# Fitting a nanobody to the helical face of a DtxR-type protein

A largely helical site poses an awkward chemical problem: its nonpolar side chains lie among long, flexible lysines, arginines and glutamates. A binder has to cover the greasy parts without stripping water from charges it cannot pair. Here the target is an HTH dtxR-type domain-containing protein from Enterococcus, and the binder is a 122-residue nanobody.

Target sequence: MGTFSAEKEEYLKLISHYQNQNGIARTGHLAKKLSITKSSVTEMLQKLSKENFVKYVPYQGVYLTEKGVRYITYLNKKQMLLSCFLENSLKCSEEEMEGILDELEHIQNEVFFDKLEQYLKEV

Starting nanobody: QVQLVESGGGLVQAGASLRLSCAASGSTDTDGLDLMGWYRQAPGKQRELVAAILTEIGMTNYADSVKGRFTISRDRAKNMVYLQMNSLKPEDTAVYYCNFNSIRGPDIETSWGQGTQVTVSS

Structure prediction before any mutation:
Amino acid sequence: MGTFSAEKEEYLKLISHYQNQNGIARTGHLAKKLSITKSSVTEMLQKLSKENFVKYVPYQGVYLTEKGVRYITYLNKKQMLLSCFLENSLKCSEEEMEGILDELEHIQNEVFFDKLEQYLKEV
Amino acid sequence: QVQLVESGGGLVQAGASLRLSCAASGSTDTDGLDLMGWYRQAPGKQRELVAAILTEIGMTNYADSVKGRFTISRDRAKNMVYLQMNSLKPEDTAVYYCNFNSIRGPDIETSWGQGTQVTVSS
Repeated sequence: MGTFSAEKEEYLKLISHYQNQNGIARTGHLAKKLSITKSSVTEMLQKLSKENFVKYVPYQGVYLTEKGVRYITYLNKKQMLLSCFLENSLKCSEEEMEGILDELEHIQNEVFFDKLEQYLKEV
Repeated sequence: QVQLVESGGGLVQAGASLRLSCAASGSTDTDGLDLMGWYRQAPGKQRELVAAILTEIGMTNYADSVKGRFTISRDRAKNMVYLQMNSLKPEDTAVYYCNFNSIRGPDIETSWGQGTQVTVSS
């Protein structure tokens, strides 16, 4: 397992999404979207805050730190590399790509993405 | 260190088009793909991603709010990135920033331009 779990990455993605829409991501929205309790959301937000990916503001919500934004930018690059590969090399349909992207985007082994990047530069 | 200069902003009426330009200069230390993007910040809101491009392979993505109306493109020979903004709406009013990201795994160096104002009147 890598140094960052898929669950943590999904939280950061959702926080980014709601932050972009509302300025701040609220724990109630995260809990509803993830179909879990607010206490479970709070527990993960405290963990992410301890790791400096988010700033959790009790009774208001959560937003990404600079470190969190940088990590989301890294995830965006990975998604763009995977989308290019699936669509252009493997000829996946849009419907096929959606599920495959969800599974592949959480790969933590950077050698895979390094090799993918080099491959895509050459095609 | 990369320096970025945005241009092309202005005041326009709803429904109009604008083309933003971002000139990149200086040295980069990358063996990988650089990610350039356009962000915007409206008063009282956080800076949000509008569009991004992997400059060497041309792969793009867009915020849902601009998909179908905005197009990001690049000119690799001139180190330019453009944002073509069509069918502008008052809610597109913001300062638009270009950025450059040098990404080596989770390690990222980010450079920002100074911003260019886009104002869309109703």

Every structure and binding effect here is computed, not measured. Residues are numbered sequentially along each chain, without an antibody numbering scheme.

In the starting design, our first lead, the binder's CDR2 loop covers the area around target Met80. CDR1 reaches target Lys77, Glu117 and Lys121, while CDR3 lies along target Arg70, Thr73 and Tyr74.

## 1. T110W

Bearing the T110W substitution, the binder is predicted to hold the target less strongly. Thr110, in CDR3, has no consistent partner, whereas tryptophan hydrogen-bonds to target Glu66 and lies against Val69, Arg70 and Thr73. Meanwhile binder Asn101 loses target Thr73. The added contacts do not explain the decline, though fitting so large a ring may carry a cost.

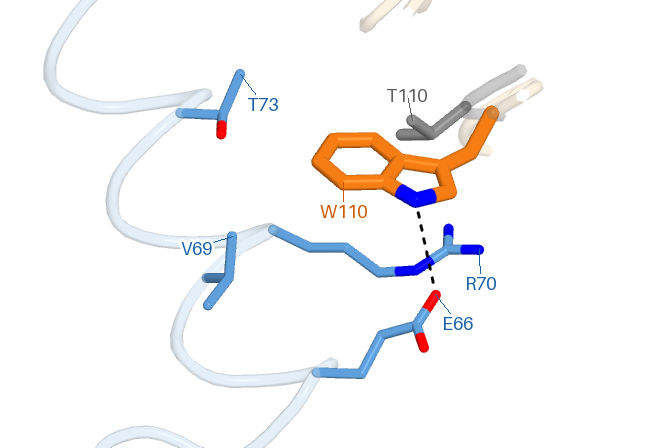
T110W beside target Glu66, Val69, Arg70 and Thr73, with the old side chain gray, the new one orange and target residues blue. The close-ups each come from a single predicted structure, whose polar contacts are dashed; the text follows the consensus of the predictions, so the two can differ.

## 2. L33Y, L35N and I108N

Think of L33Y, L35N and I108N together as a large downgrade to predicted binding. In the current lead, CDR1's Leu33 rests against target Glu117 and Lys121, binder Leu35 meets target Met80, and CDR3's Ile108 covers target Arg70, Thr73 and Tyr74. The candidate cannot be placed reliably. Swapping two nonpolar contact residues for asparagines plausibly hurts, but the substitutions cannot be judged separately.

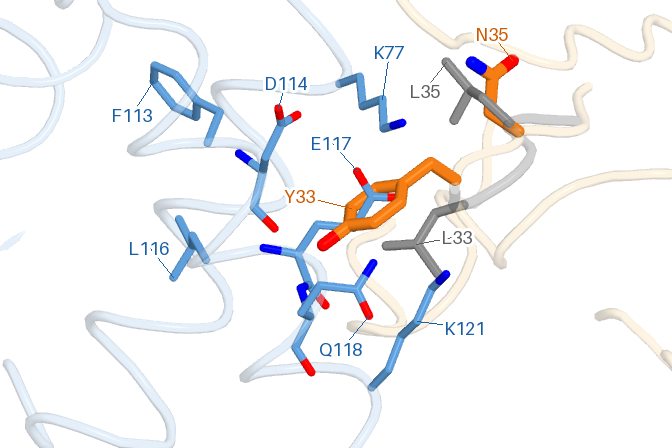
L33Y and L35N laid onto the earlier pose, near target Lys77, Glu117 and Lys121.

## 3. L54R

The modelled complex bearing L54R is likely far looser than with the current lead. Leu54, in CDR2, nestles among target Lys77, Met80 and Leu81. With arginine, no dependable arrangement emerges. Presumably a positive charge is unwelcome between nonpolar side chains and next to a lysine.

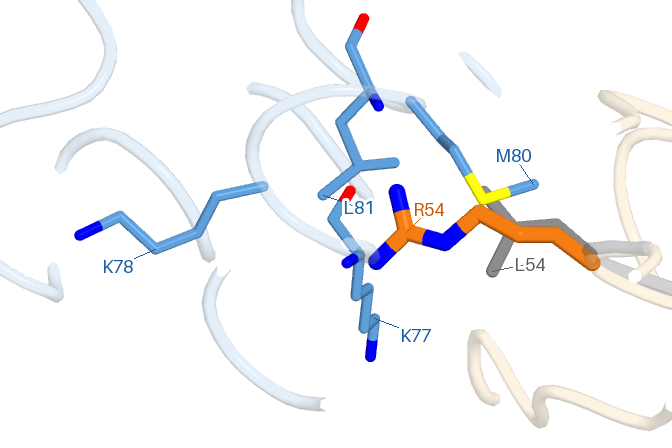
L54R laid onto the earlier pose, with target Lys77, Lys78, Met80 and Leu81.

## 4. L33A, L35F and G105F

In silico, combining L33A, L35F and G105F should sharply lower affinity. Alanine shortens the side chain facing target Glu117 and Lys121, and Phe35 adds bulk where leucine meets target Met80. A second ring replaces a CDR3 glycine that only grazes target Tyr74 and Glu110. There is no trustworthy pose, so lost packing, crowding and loop strain all remain possible.

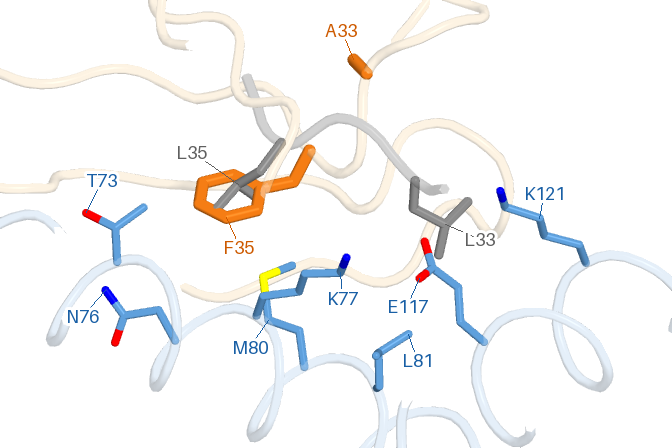
L35F and L33A, with target residues including Lys77, Met80, Glu117 and Lys121.

## 5. P106V

The P106V variant is expected to bind about as well as the current lead. Pro106, in CDR3, leans on target Tyr74; valine keeps that contact and adds target Met1. The proline ring seems dispensable if a small nonpolar group replaces it, but the substitution is not carried forward.

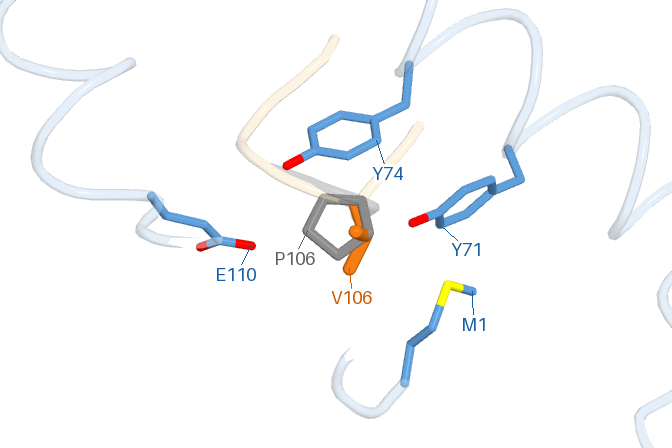
P106V near target Met1, Tyr71, Tyr74 and Glu110.

## 6. M59Y

Bearing M59Y, the binder is predicted to grip the target more strongly, and this candidate becomes the current lead. Met59, in CDR2, lies across target Met80, Ser83 and Cys84. Tyrosine preserves those contacts and adds a hydrogen bond to target Glu87, so a ring tipped with a hydroxyl appears to suit this mostly nonpolar patch with an acidic edge. Elsewhere, the binder's framework Gln46 gains target Gln19, and binder Leu54 loses target Lys77.

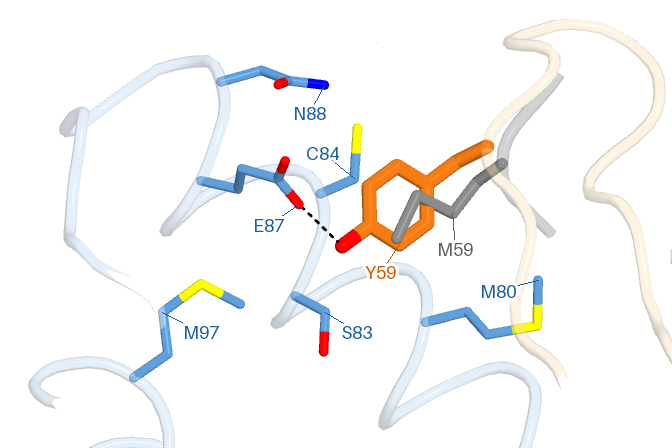
M59Y with target Met80, Ser83, Cys84 and Glu87.

## 7. Y59V

Think of Y59V as a downgrade to computed binding. Valine still touches target Met80 and Cys84, but gives up Ser83 and the hydrogen bond to Glu87. Being nonpolar is apparently not enough here: reach and a polar tip seem to matter too. Tyr59 stays in the binder.

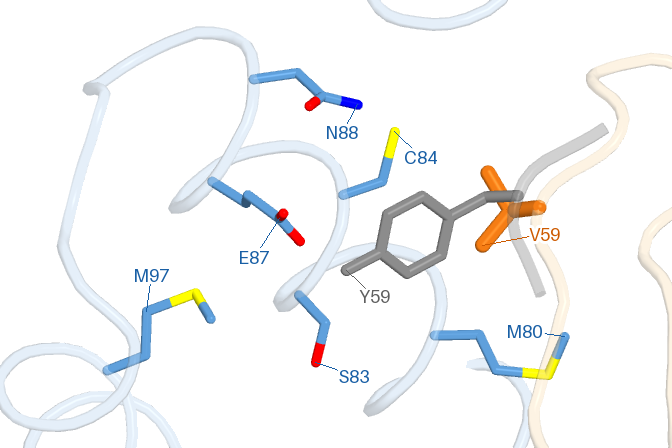
Y59V with target Met80, Ser83, Cys84 and Glu87.

## 8. I108V

The modelled complex bearing I108V is likely tighter, and the substitution joins M59Y in the current lead. Beforehand, binder Ile108 touches target Arg70 and Tyr74, having lost its original contact with Thr73. Valine engages all three. Removing one carbon while keeping the branched shape may let CDR3 settle more snugly against the helix.

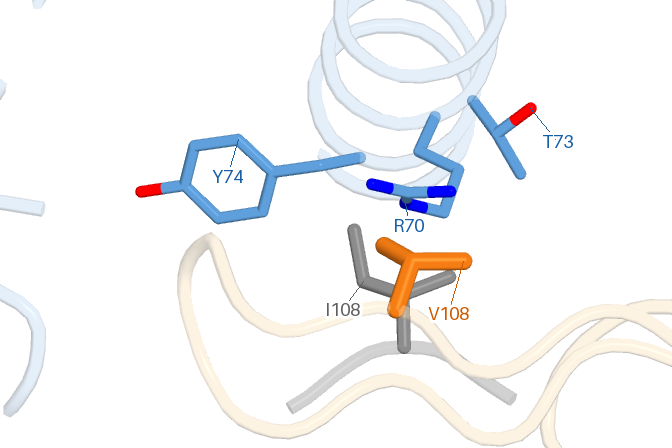
I108V against target Arg70, Thr73 and Tyr74.

## 9. I53A, Y59L and G105D

In silico, I53A, Y59L and G105D together should greatly reduce affinity. Binder Leu59 contacts target Met80, Leu81 and Cys84 but cannot hydrogen-bond to Glu87. CDR2 position 53 stays at the fringe of target Met80, and binder Asp105 finds no lasting partner.

The whole nanobody shifts. Its Leu35 and Tyr39 gain contacts around target Thr73, while its Ala52 leaves target Met80 and its Glu56 loses a salt bridge to target Lys121. No single substitution can be blamed.

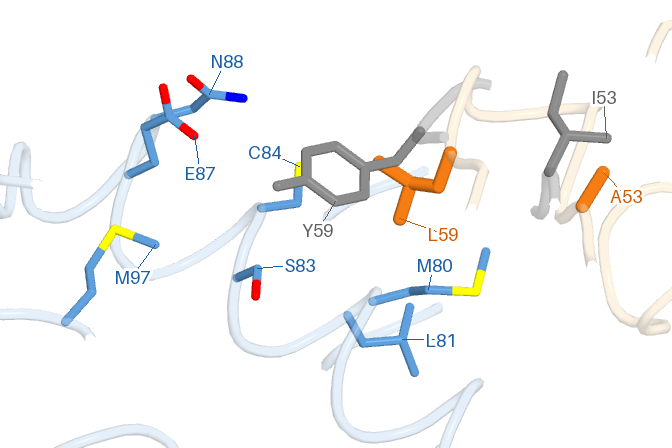
Y59L and I53A near target Met80, Leu81, Cys84 and Glu87.

## 10. T110W

The T110W variant, now made alongside M59Y and I108V, is expected to bind less tightly than the current lead. Threonine merely brushes target Arg70, whereas tryptophan presses against Arg70 and Thr73. Binder Val108 and Asn101 respectively lose those same residues, and the salt bridge from binder Glu56 to target Lys121 disappears. The ring may be taking surface from its neighbours.

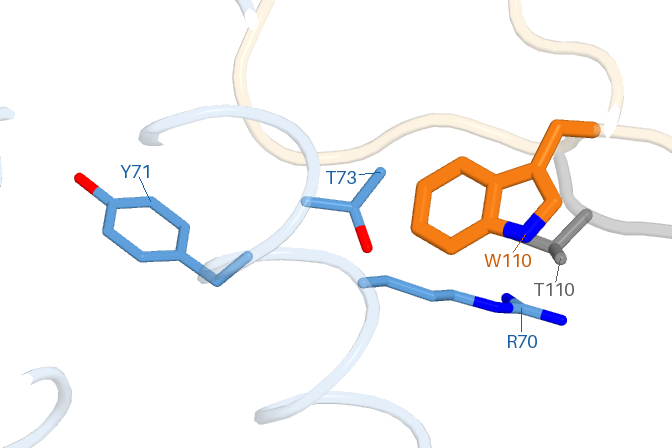
T110W with target Arg70, Tyr71 and Thr73.

## 11. E56Y

Bearing E56Y, the binder has essentially unchanged predicted affinity. This CDR2 position still lies against target Lys121, but without a salt bridge. Binder Asp31 gains a backbone hydrogen bond with that lysine, and binder Leu54 loses target Leu81. The charge pair seems replaceable, as salt bridges exposed to water often are. The current lead keeps its glutamate.

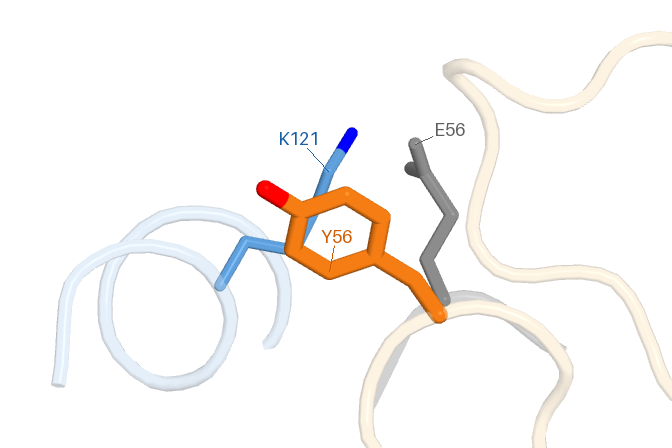
E56Y beside target Lys121.

## 12. D34G, T55V and Y59W

Think of D34G, T55V and Y59W as a major downgrade to modelled binding. In the current lead, CDR1's Asp34 forms a salt bridge with target Lys77, which glycine forfeits. Binder Trp59 covers target Met80, Ser83, Cys84 and Glu87 but lacks tyrosine's hydrogen bond. CDR2 position 55 makes no regular contact either way, and binder Val108 loses target Tyr74. Both missing polar interactions could contribute, though neither is isolated here.

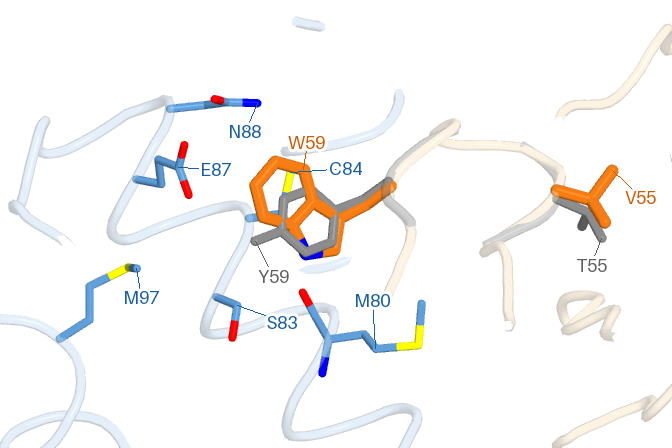
Y59W and T55V with target Met80, Ser83, Cys84 and Glu87.

## 13. L33I, L35M and T110W

The computed complex bearing L33I, L35M and T110W is likely tighter, and all three pass into the current lead. By now binder position 33 has no persistent contact, as leucine or isoleucine. Binder Met35 lies against target Lys77, where leucine met Met80. Binder Trp110 covers target Glu66, Val69 and Arg70, and binder Val108 gains a backbone hydrogen bond with that arginine.

Binder Asn101 loses target Thr73 in all three T110W candidates, so that loss cannot distinguish them. This time, however, the tryptophan itself stays off Thr73. The CDR1 changes may let it sit more comfortably, but the credit belongs to the combination.

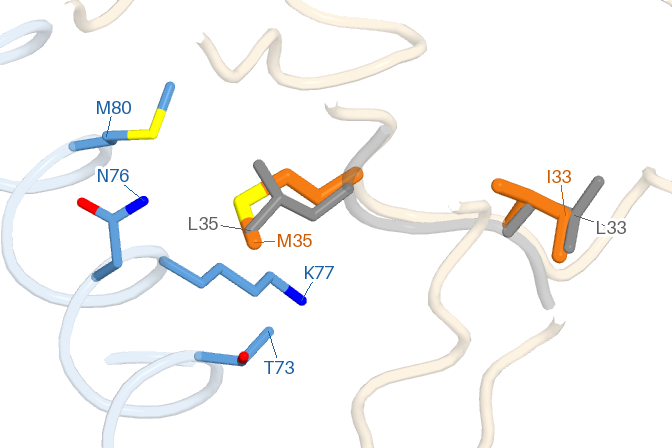
L35M and L33I near target Thr73, Asn76, Lys77 and Met80.

## 14. D107G

In silico, D107G should lower affinity substantially. Asp107, in CDR3, only skims target Arg70, and glycine makes no stable contact. Yet neighbouring binder Val108 loses its packing against target Arg70, Thr73 and Tyr74, and a new salt bridge from binder Arg104 to target Asp114 does not compensate. The aspartate probably supports a loop shape that flexible glycine fails to hold.

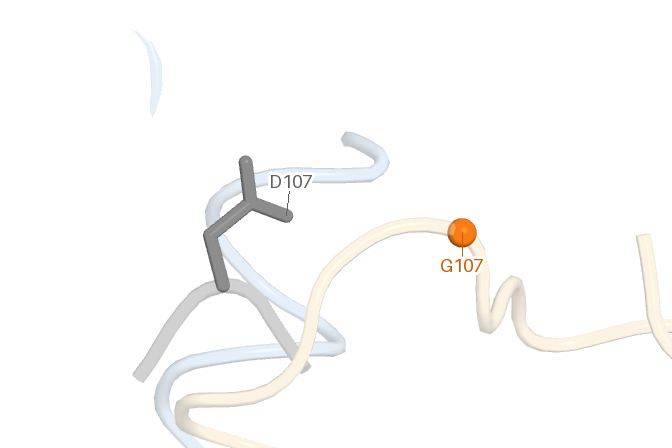
D107G with the old binder laid onto the new pose and no target residue close enough to draw.

## 15. D34N

The D34N variant is predicted to bind less tightly than the current lead. Binder Asp34 pairs with target Lys77 while sitting near the like-charged Glu117; asparagine engages neither. Binder Asp31 and Ile33 gain backbone hydrogen bonds, but binder Glu56 and Ile57 lose target Lys121. Since the side chain hardly changes size, the negative charge seems worth more than the nearby repulsion costs.

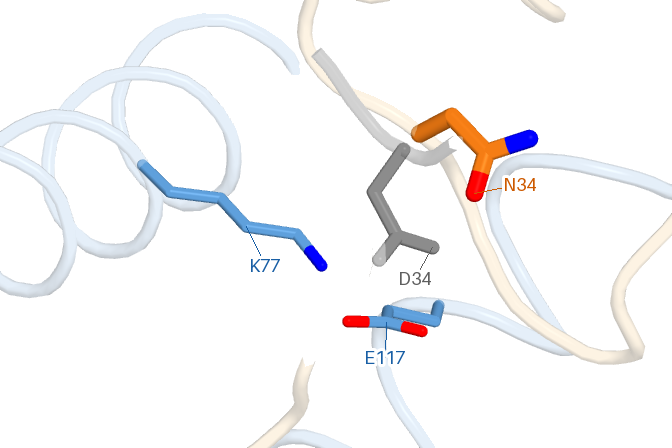
D34N with target Lys77 and Glu117.

## 16. N61Y

Bearing N61Y, the binder is expected to bind with much the same strength. Asn61, in CDR2, hydrogen-bonds to target Asn76 and touches Met80. Tyrosine retains only Met80, and binder Glu56 loses its salt bridge to target Lys121. Those polar interactions may be worth little, or the ring may offset them. The substitution is not kept.

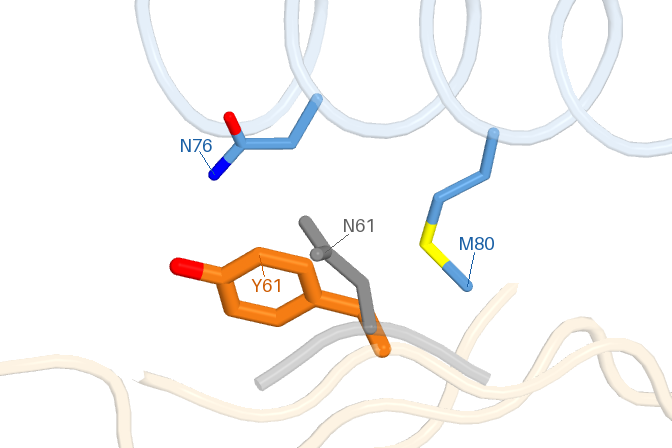
N61Y beside target Asn76 and Met80.

## 17. G105T

Think of G105T as a severe downgrade to predicted binding. Glycine has only glancing contact with target Tyr74, and threonine with Tyr74 and Glu110, so the local contacts explain little. In CDR1, Asp34 loses its salt bridge to target Lys77, although binder Asp31 and Ile33 gain contacts. Glycine may allow a CDR3 backbone shape that other residues resist.

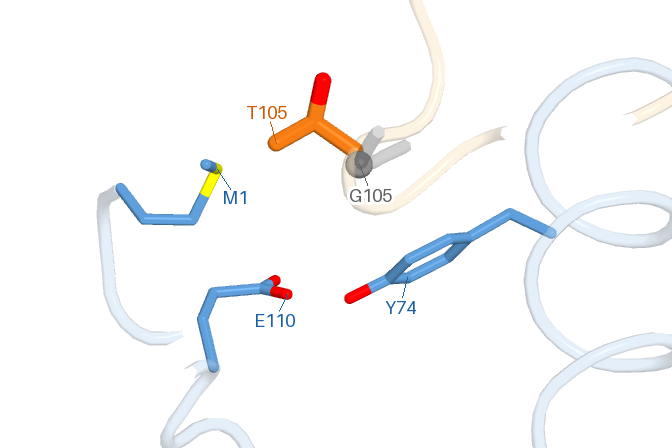
G105T near target Met1, Tyr74 and Glu110.

## 18. V108A

The modelled complex bearing V108A is likely much looser than with the current lead. Alanine keeps the backbone hydrogen bond with target Arg70 but loses the packing against Arg70, Thr73 and Tyr74. CDR1 again rearranges its contacts, separating binder Asp34 from target Lys77. Taken with I108V, this suggests a narrow size preference: isoleucine is a little too large and alanine too small.

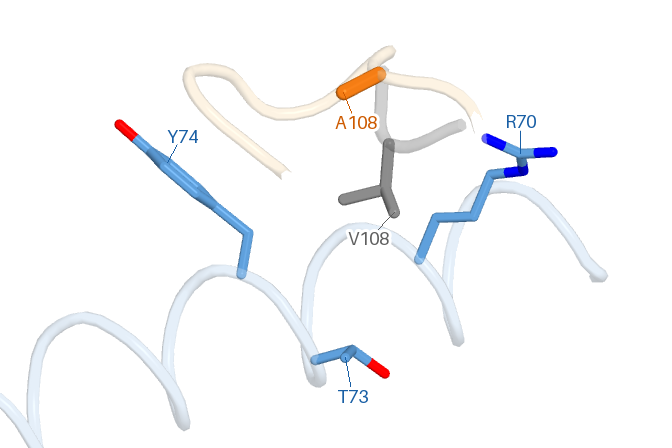
V108A against target Arg70, Thr73 and Tyr74.

## What this target wants from a binder

The best design is candidate 13, carrying L33I, L35M, M59Y, I108V and T110W. It is predicted to bind far better than the start, and its interface is modelled with confidence.

Final nanobody: QVQLVESGGGLVQAGASLRLSCAASGSTDTDGIDMMGWYRQAPGKQRELVAAILTEIGYTNYADSVKGRFTISRDRAKNMVYLQMNSLKPEDTAVYYCNFNSIRGPDVEWSWGQGTQVTVSS

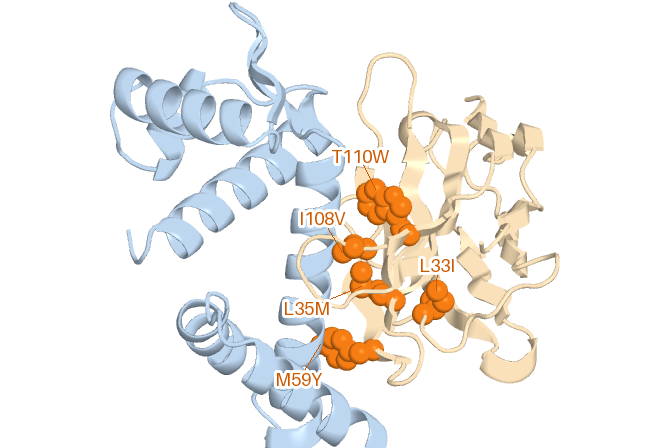
The final complex, with the target pale blue, the binder pale orange and side chains that differ from the start as orange spheres.

The predictions favor nonpolar cover from CDR2 around target Met80, with leucine at binder position 54 and tyrosine at 59, whose hydroxyl can reach target Glu87. Against target Arg70, Thr73 and Tyr74, they favor a compact, branched valine at binder position 108. Opposite target Lys77, they prefer a negative charge at binder position 34. Tryptophan at binder position 110 is favored only in company with Ile33 and Met35, while positions 56, 61 and 106 each tolerate the one alternative tried.

On the binder, the predictions argue against arginine at 54, valine at 59 and alanine at 108. They also favor leaving Gly105 and Asp107 alone: these residues hardly meet the target, but probably shape the loop that does.